# Editing an antibody against SpoVG

The target is the bacterial putative septation protein SpoVG.

Target sequence: MEITDIQFRHLNEEGRLRALVSVTFDRTFAVHDIKVIDGPERLFLAMPSRRMPDGRYRDIVHPVGSEMREKLEQAVLKEYRQTVESRNG

Starting antibody Fv, with its heavy chain (HC) and light chain (LC) each numbered sequentially: VH: EVQLVESGGGLVQPGGSLRLSCAASGFTFFEYFMNWVRQAPGKGLEWVGQILNFVHDGTTHYAESVKGRFTISRDDSKNSLYLQMNSLKTEDTAVYYCARLEYGGEYGMDYWGQGTTVTVSS VL: DIVMTQTPLSLSVTPGQPASISCKSSQSVLDDGGINLLNWVLQKPGQSPQRLIYEASNRASGVPDRFSGSGSGTDFTLKISRVEAEDVGVYYCMQGYNGDTFGQGTKLEIK

Predicted complex (target, then binder):
Amino acid sequence: MEITDIQFRHLNEEGRLRALVSVTFDRTFAVHDIKVIDGPERLFLAMPSRRMPDGRYRDIVHPVGSEMREKLEQAVLKEYRQTVESRNG
Amino acid sequence: EVQLVESGGGLVQPGGSLRLSCAASGFTFFEYFMNWVRQAPGKGLEWVGQILNFVHDGTTHYAESVKGRFTISRDDSKNSLYLQMNSLKTEDTAVYYCARLEYGGEYGMDYWGQGTTVTVSS
Amino acid sequence: DIVMTQTPLSLSVTPGQPASISCKSSQSVLDDGGINLLNWVLQKPGQSPQRLIYEASNRASGVPDRFSGSGSGTDFTLKISRVEAEDVGVYYCMQGYNGDTFGQGTKLEIK
Repeated sequence: MEITDIQFRHLNEEGRLRALVSVTFDRTFAVHDIKVIDGPERLFLAMPSRRMPDGRYRDIVHPVGSEMREKLEQAVLKEYRQTVESRNG
Repeated sequence: EVQLVESGGGLVQPGGSLRLSCAASGFTFFEYFMNWVRQAPGKGLEWVGQILNFVHDGTTHYAESVKGRFTISRDDSKNSLYLQMNSLKTEDTAVYYCARLEYGGEYGMDYWGQGTTVTVSS
Repeated sequence: DIVMTQTPLSLSVTPGQPASISCKSSQSVLDDGGINLLNWVLQKPGQSPQRLIYEASNRASGVPDRFSGSGSGTDFTLKISRVEAEDVGVYYCMQGYNGDTFGQGTKLEIK
């Protein structure tokens, strides 16, 4: 599964929420509302989630396995940093 | 490797208080929901509560049997989970486990610590 | 909330023979996405619990294929196709749909 497009919305260089992201896989499947979050130690991705009846949350989409999780995160964060740098540049 | 190590158990009188800790290593702690589960002597497993991750502001959820008496907290900078137990009753006597909720919303507890023993008696 | 009822509560099996454990929930644990939020957990003697099955039928990493889970909604089954000595322990079902609740446990022993 290949990441074929990454588009940012609500791009922020400060604060907890840094961007909303749309990612397209294999040019055929798009996931919206992935979030770039400034975490306690590093930027990371949060998946779209829904609220369960008990008030807890469950991701409605997520990478399966650590390999895909790392691949997705590295690709999106690389693009985020490049996008932020080109705006400052 | 994922490791969870509970500590802080001991003997306490009814009405007393005790604070348990769970030290986490081998994974990115702030990304995970964390649970406390207990097991009374000779009995089955009972969920105590859950604390959500950084994205969800560490929101907590509790079993009815402990609401208002127990408080779960976390310190993501120390990779640590806590259970503050107040107004303890003899029925709170148990081994207390911390457990990690699997990433991705499958709601399964994929790693468990060794447990710490709390005894509430006169 | 959701009460999980296991049967039997105790099971004594000759090595090499199959075993089957039932778990019934008082309410459906099938979420809006069609996922059964039902897990099976094993606690071997003197050990911490470990996950066997998640989402009713998926084996956790490292779990032998002689373990299988099935069912939907309110009725679930864990099967061991050929019981081995290392399978001794207490088996719990657990739902994660609304709160988290465990069944009473089923103790598996070898004859």

All structures and binding outcomes here are computed rather than measured.

## 1. LC Asp100Thr

Problem: Is the LC Asp100Thr variant worth pursuing for binding?

Solution: Not for binding, which is predicted to stay about the same. In CDR-L3, the aspartate forms a salt bridge with target Arg56. Threonine hydrogen bonds to that arginine instead, which may compensate for the missing charge. The starting design remains the reference.

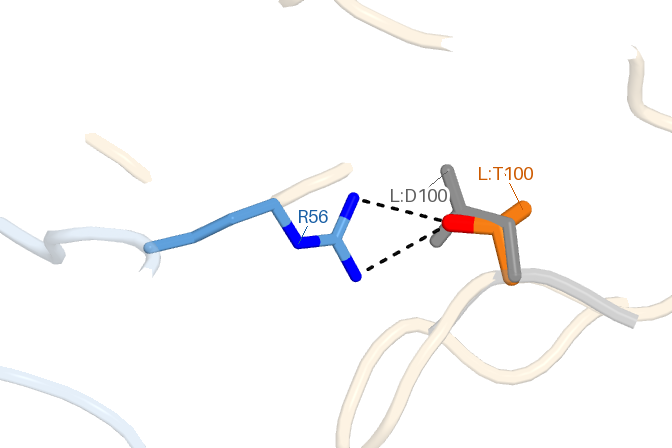
LC Asp100Thr beside target Arg56, with the old side chain gray, the new one orange and target residues blue. In every panel, a dashed line is a polar contact in that particular model; the discussion ignores those that don't recur across predictions.

## 2. LC Gly99His

Problem: Is LC Gly99His better, worse or the same as the reference for binding?

Solution: Better, by prediction, so it becomes the reference. This CDR-L3 glycine makes backbone hydrogen bonds to target Asp54 and Arg56. Histidine keeps only the first but also rests against Asp54, suggesting that added packing outweighs the lost bond.

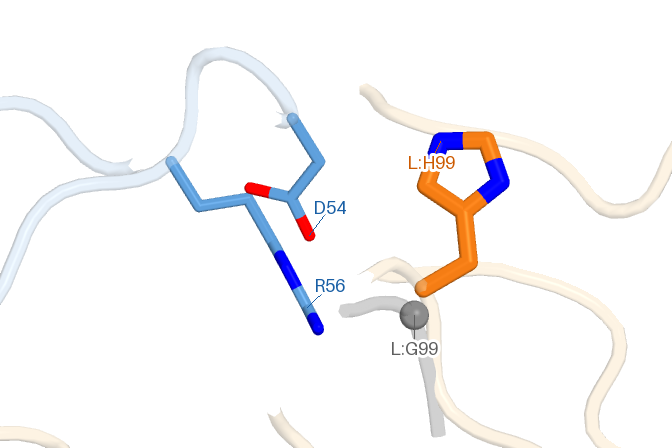
LC Gly99His with target Asp54 and Arg56.

## 3. HC His56Phe

Problem: Does HC His56Phe weaken binding?

Solution: Yes, predicted binding falls sharply. The CDR-H2 histidine lies against target Tyr57. Phenylalanine is also aromatic but lacks the ring nitrogens, so polarity or exact fit may matter. The variant cannot be placed reliably on the target, leaving the cause uncertain.

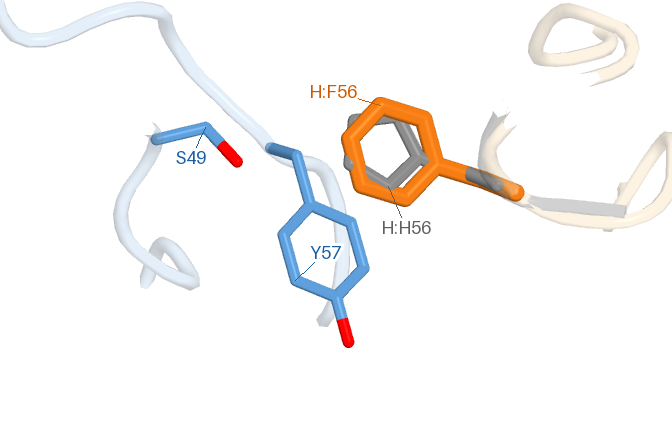
HC His56Phe with target Ser49 and Tyr57.

## 4. HC Gln50Glu

Problem: In which direction does HC Gln50Glu shift affinity?

Solution: Downward; predicted affinity drops steeply. This CDR-H2 glutamine hydrogen bonds to target Arg56 and packs against it. A negative charge beside arginine sounds attractive, but glutamate also gives up the amide's ability to donate hydrogen bonds. There is no dependable model of this complex to show whether that is responsible.

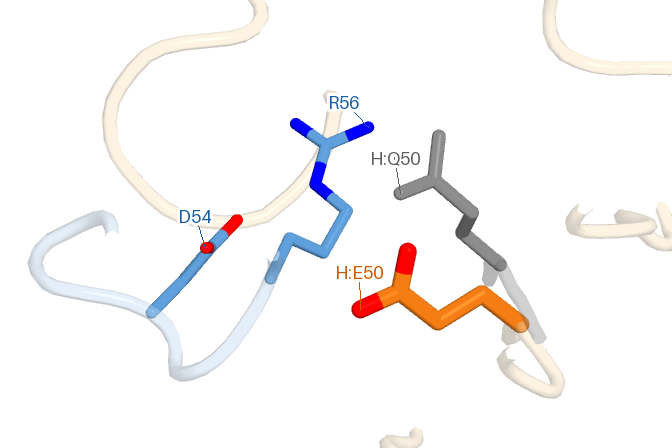
HC Gln50Glu with target Asp54 and Arg56.

## 5. HC Tyr103Asn

Problem: Is HC Tyr103Asn an edit worth keeping?

Solution: No, it is predicted to bind worse. The CDR-H3 tyrosine leans on target Arg69, whereas asparagine makes a backbone-to-backbone hydrogen bond with target Asp59, a bond that HC Gly104 loses.

Other contacts shift too. HC Tyr32 loses its hydrogen bond to target Arg69, and HC Glu106 stops packing against target Arg58. That arginine gains a backbone hydrogen bond from HC Gly104 and a salt bridge with LC Glu55, while HC Tyr107 bonds to target Arg56. These gains apparently fail to offset the losses, including those around Arg69.

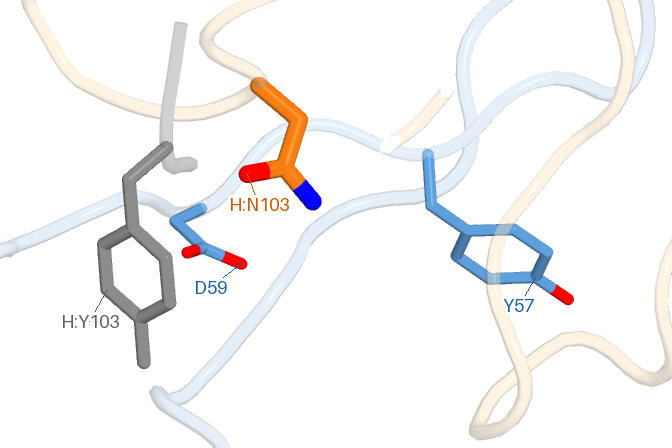
HC Tyr103Asn with target Tyr57 and Asp59, the old binder superimposed on the new pose.

## 6. HC Glu31Arg

Problem: How does HC Glu31Arg compare with the reference for binding?

Solution: It is predicted to be worse. The CDR-H1 glutamate sits near target Glu73, another negative charge. Arginine settles against target Arg69, exchanging one like-charge pairing for another. Hydrogen bonds also disappear between HC Tyr32 and target Arg69, HC Gln50 and target Arg56, and HC Gly104 and target Asp59, which may add to the cost.

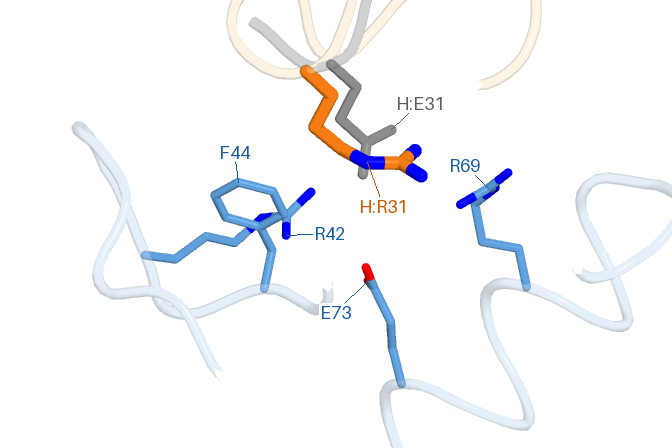
HC Glu31Arg with target Arg42, Phe44, Arg69 and Glu73.

## 7. LC Asp100Asn

Problem: Does LC Asp100Asn weaken binding?

Solution: Yes, by a large predicted margin. Asparagine removes the charge behind the salt bridge to target Arg56, and no trustworthy bound arrangement emerges. Charge alone is an incomplete explanation, since neutral threonine is tolerated in variant 1. Side-chain geometry may matter, as may the neighboring LC His99, which that variant lacks.

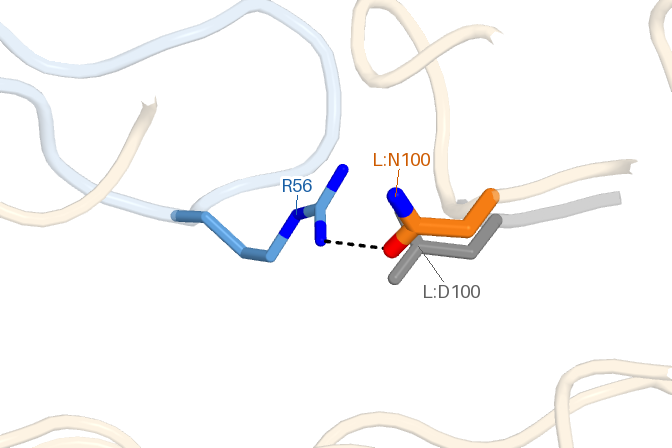
LC Asp100Asn with target Arg56.

## 8. LC His99Leu

Problem: Which way does LC His99Leu move affinity?

Solution: Upward; affinity is expected to rise, and this variant becomes the reference. Like histidine, leucine packs against target Asp54 and bonds to it through the backbone. It also restores the backbone hydrogen bond to target Arg56. Combining packing with both bonds seems to outweigh the loss of a hydrogen bond from framework residue HC His61 to the target's Asp54 backbone.

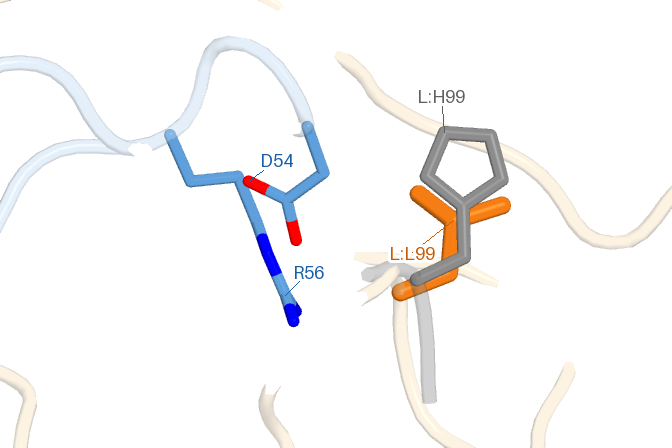
LC His99Leu with target Asp54 and Arg56.

## 9. HC Leu52Glu

Problem: Is the HC Leu52Glu variant worth pursuing?

Solution: Yes, it is predicted to bind better and becomes the reference. The CDR-H2 leucine packs against target Arg56. Glutamate instead lies against target Tyr57 and hydrogen bonds to its backbone, an anchor that leucine's side chain cannot offer and a plausible source of the gain.

Meanwhile, LC Leu99 picks up packing against target Arg56. HC His61 loses contact with target Gly55, and LC Asp31 loses its salt bridge to target Arg50.

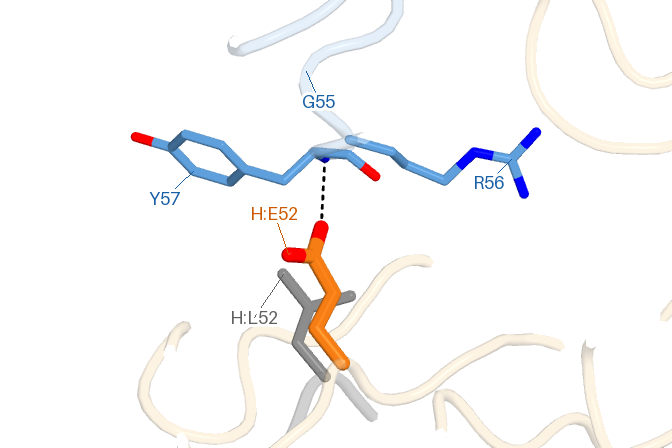
HC Leu52Glu with target Gly55, Arg56 and Tyr57.

## 10. HC Glu31Lys

Problem: Does HC Glu31Lys bind better, worse or the same as the reference?

Solution: Worse, according to the prediction. In the current reference, the glutamate forms a salt bridge with target Arg69. Lysine pairs with target Glu73 instead and touches Phe44, but approaches the target's positive Arg42. HC Tyr32 again loses its bond to target Arg69, and HC Tyr103 leaves target Pro63. Both positive replacements seem to disturb this arginine-flanked patch.

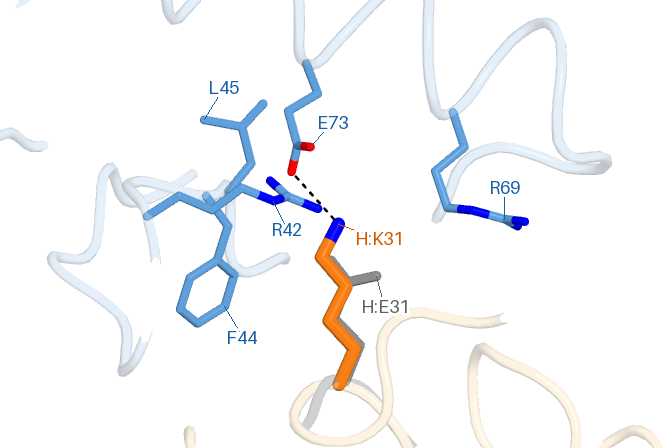
HC Glu31Lys with target Arg42, Phe44, Arg69 and Glu73.

## 11. LC Asp31Trp

Problem: Does LC Asp31Trp reduce binding?

Solution: Yes, modelled binding weakens. The CDR-L1 aspartate forms a salt bridge with target Arg58, while tryptophan lies against target Arg50 and Met52. The large ring's contact surface appears to be a poor substitute for charge pairing here.

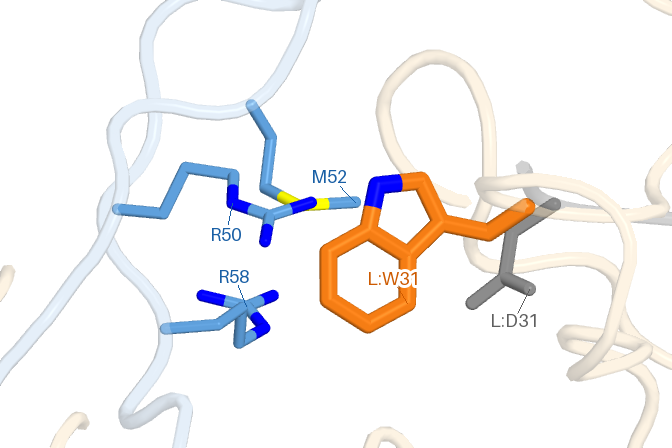
LC Asp31Trp with target Arg50, Met52 and Arg58.

## 12. HC Gly104Lys

Problem: In which direction does HC Gly104Lys push affinity?

Solution: Downward, with a large predicted drop. The CDR-H3 glycine makes a backbone-to-backbone hydrogen bond with target Asp59. Lysine replaces this with packing and a salt bridge to the same residue, and HC Glu31 gains a salt bridge to target Arg42.

However, HC Tyr32 loses its bond to target Arg69, and HC Tyr103 comes off target Pro63. Glycine may permit a close fit or loop shape that matters more than extra salt bridges.

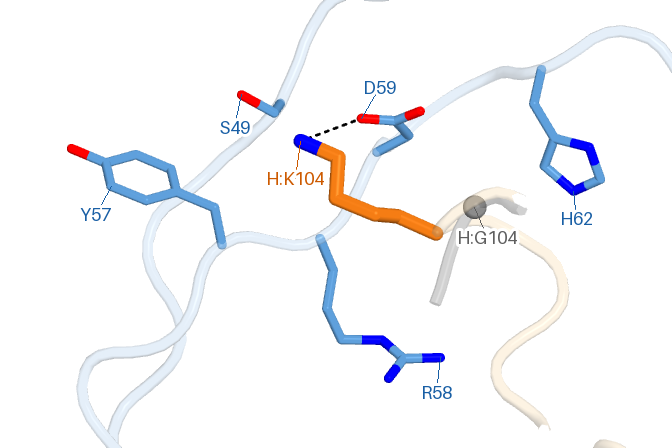
HC Gly104Lys with target Ser49, Tyr57, Arg58, Asp59 and His62.

## 13. HC His56Trp

Problem: Is HC His56Trp worth taking further?

Solution: No, its predicted binding is far worse. Tryptophan keeps contact with target Tyr57 and reaches target Ser49, while HC Glu31 gains a salt bridge to target Arg42. But HC Gln50 loses its hydrogen bond to target Arg56, and HC Glu52 no longer packs against Tyr57. Together with the phenylalanine result, this suggests that larger, more hydrophobic rings fit poorly here.

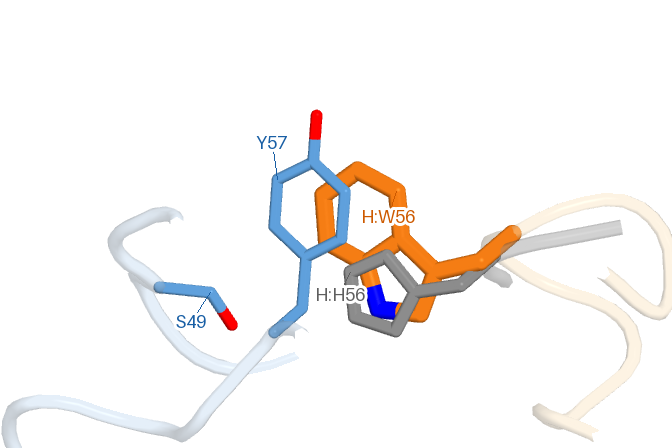
HC His56Trp with target Ser49 and Tyr57.

## 14. LC Leu99Gly

Problem: Is LC Leu99Gly better, worse or the same as the reference?

Solution: Far worse in computed binding. Returning to glycine preserves the backbone hydrogen bonds to target Asp54 and Arg56 but removes the packing against both. A contact gained between LC Leu37 and target Arg58 does not rescue it. This supports the idea that the side chain's packing is what makes leucine valuable.

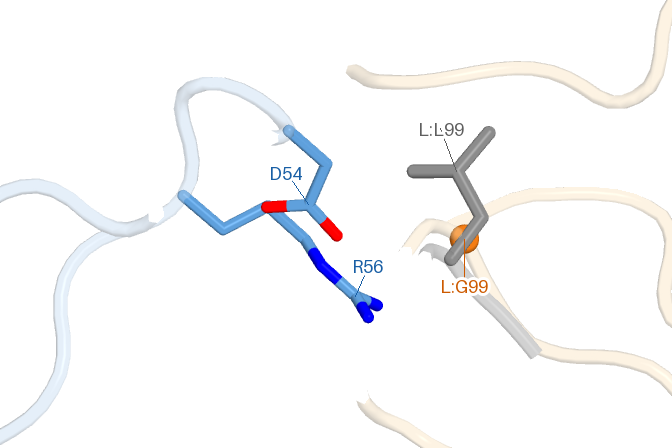
LC Leu99Gly with target Asp54 and Arg56.

## 15. LC Gly96Val

Problem: Does LC Gly96Val weaken binding?

Solution: No, predicted binding looks about the same, and the reference stays. The CDR-L3 glycine makes a backbone hydrogen bond to target Arg56, whereas valine only grazes target Asp54 and Arg56. HC Glu52 also loses its packing against target Tyr57. The contacts do not explain why these losses cost so little.

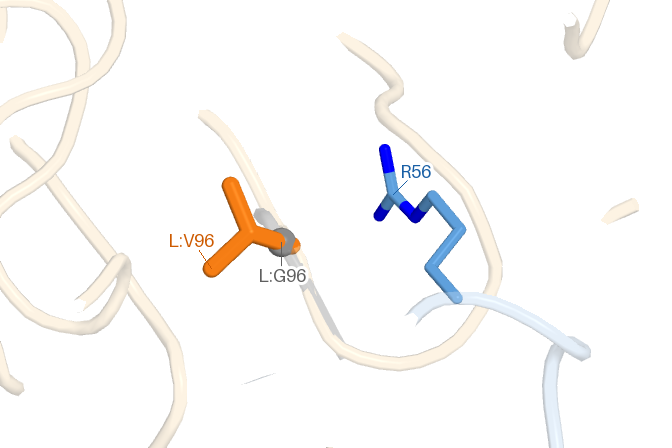
LC Gly96Val with target Arg56.

## What SpoVG wants from a binder

The best design is variant 9, which carries LC Gly99Leu and HC Leu52Glu and is predicted to bind far better than the start.

Final sequence: VH: EVQLVESGGGLVQPGGSLRLSCAASGFTFFEYFMNWVRQAPGKGLEWVGQIENFVHDGTTHYAESVKGRFTISRDDSKNSLYLQMNSLKTEDTAVYYCARLEYGGEYGMDYWGQGTTVTVSS VL: DIVMTQTPLSLSVTPGQPASISCKSSQSVLDDGGINLLNWVLQKPGQSPQRLIYEASNRASGVPDRFSGSGSGTDFTLKISRVEAEDVGVYYCMQGYNLDTFGQGTKLEIK

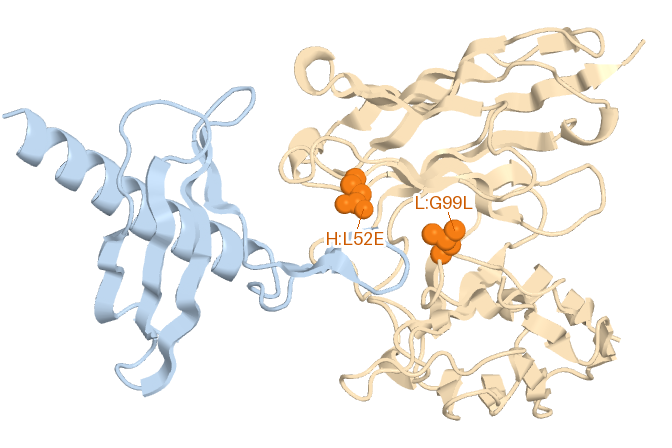
The final complex, with the target pale blue, the binder pale orange and side chains that differ from the start as orange spheres.

The predictions favor close packing and well-placed hydrogen bonds along the target stretch from Asp54 to Asp59. Around target Arg56, that means leucine at LC 99, glutamine at HC 50 and aspartate at LC 100, although threonine is tolerated there in the starting design. Target Tyr57 is best served by glutamate at HC 52 and a compact histidine at HC 56. Target Arg58 pairs with acidic LC Asp31, and target Asp59 with the backbone of HC Gly104.

Beyond this stretch, HC Glu31, Tyr32 and Tyr103 meet target Arg69 with negative charge, a hydrogen bond and aromatic packing. HC Phe30, Phe54 and Val55 cover the patch around target Phe44, and HC Asp57 pairs with target Arg16, though no variant tests these last four positions.

The predictions argue against positive charge at HC 31, larger rings at HC 56, lysine at HC 104, and trading away the salt bridge at LC 31 or the packing at LC 99 and HC 103. Even swaps between acid and amide, at HC 50 and LC 100, carry a large predicted cost.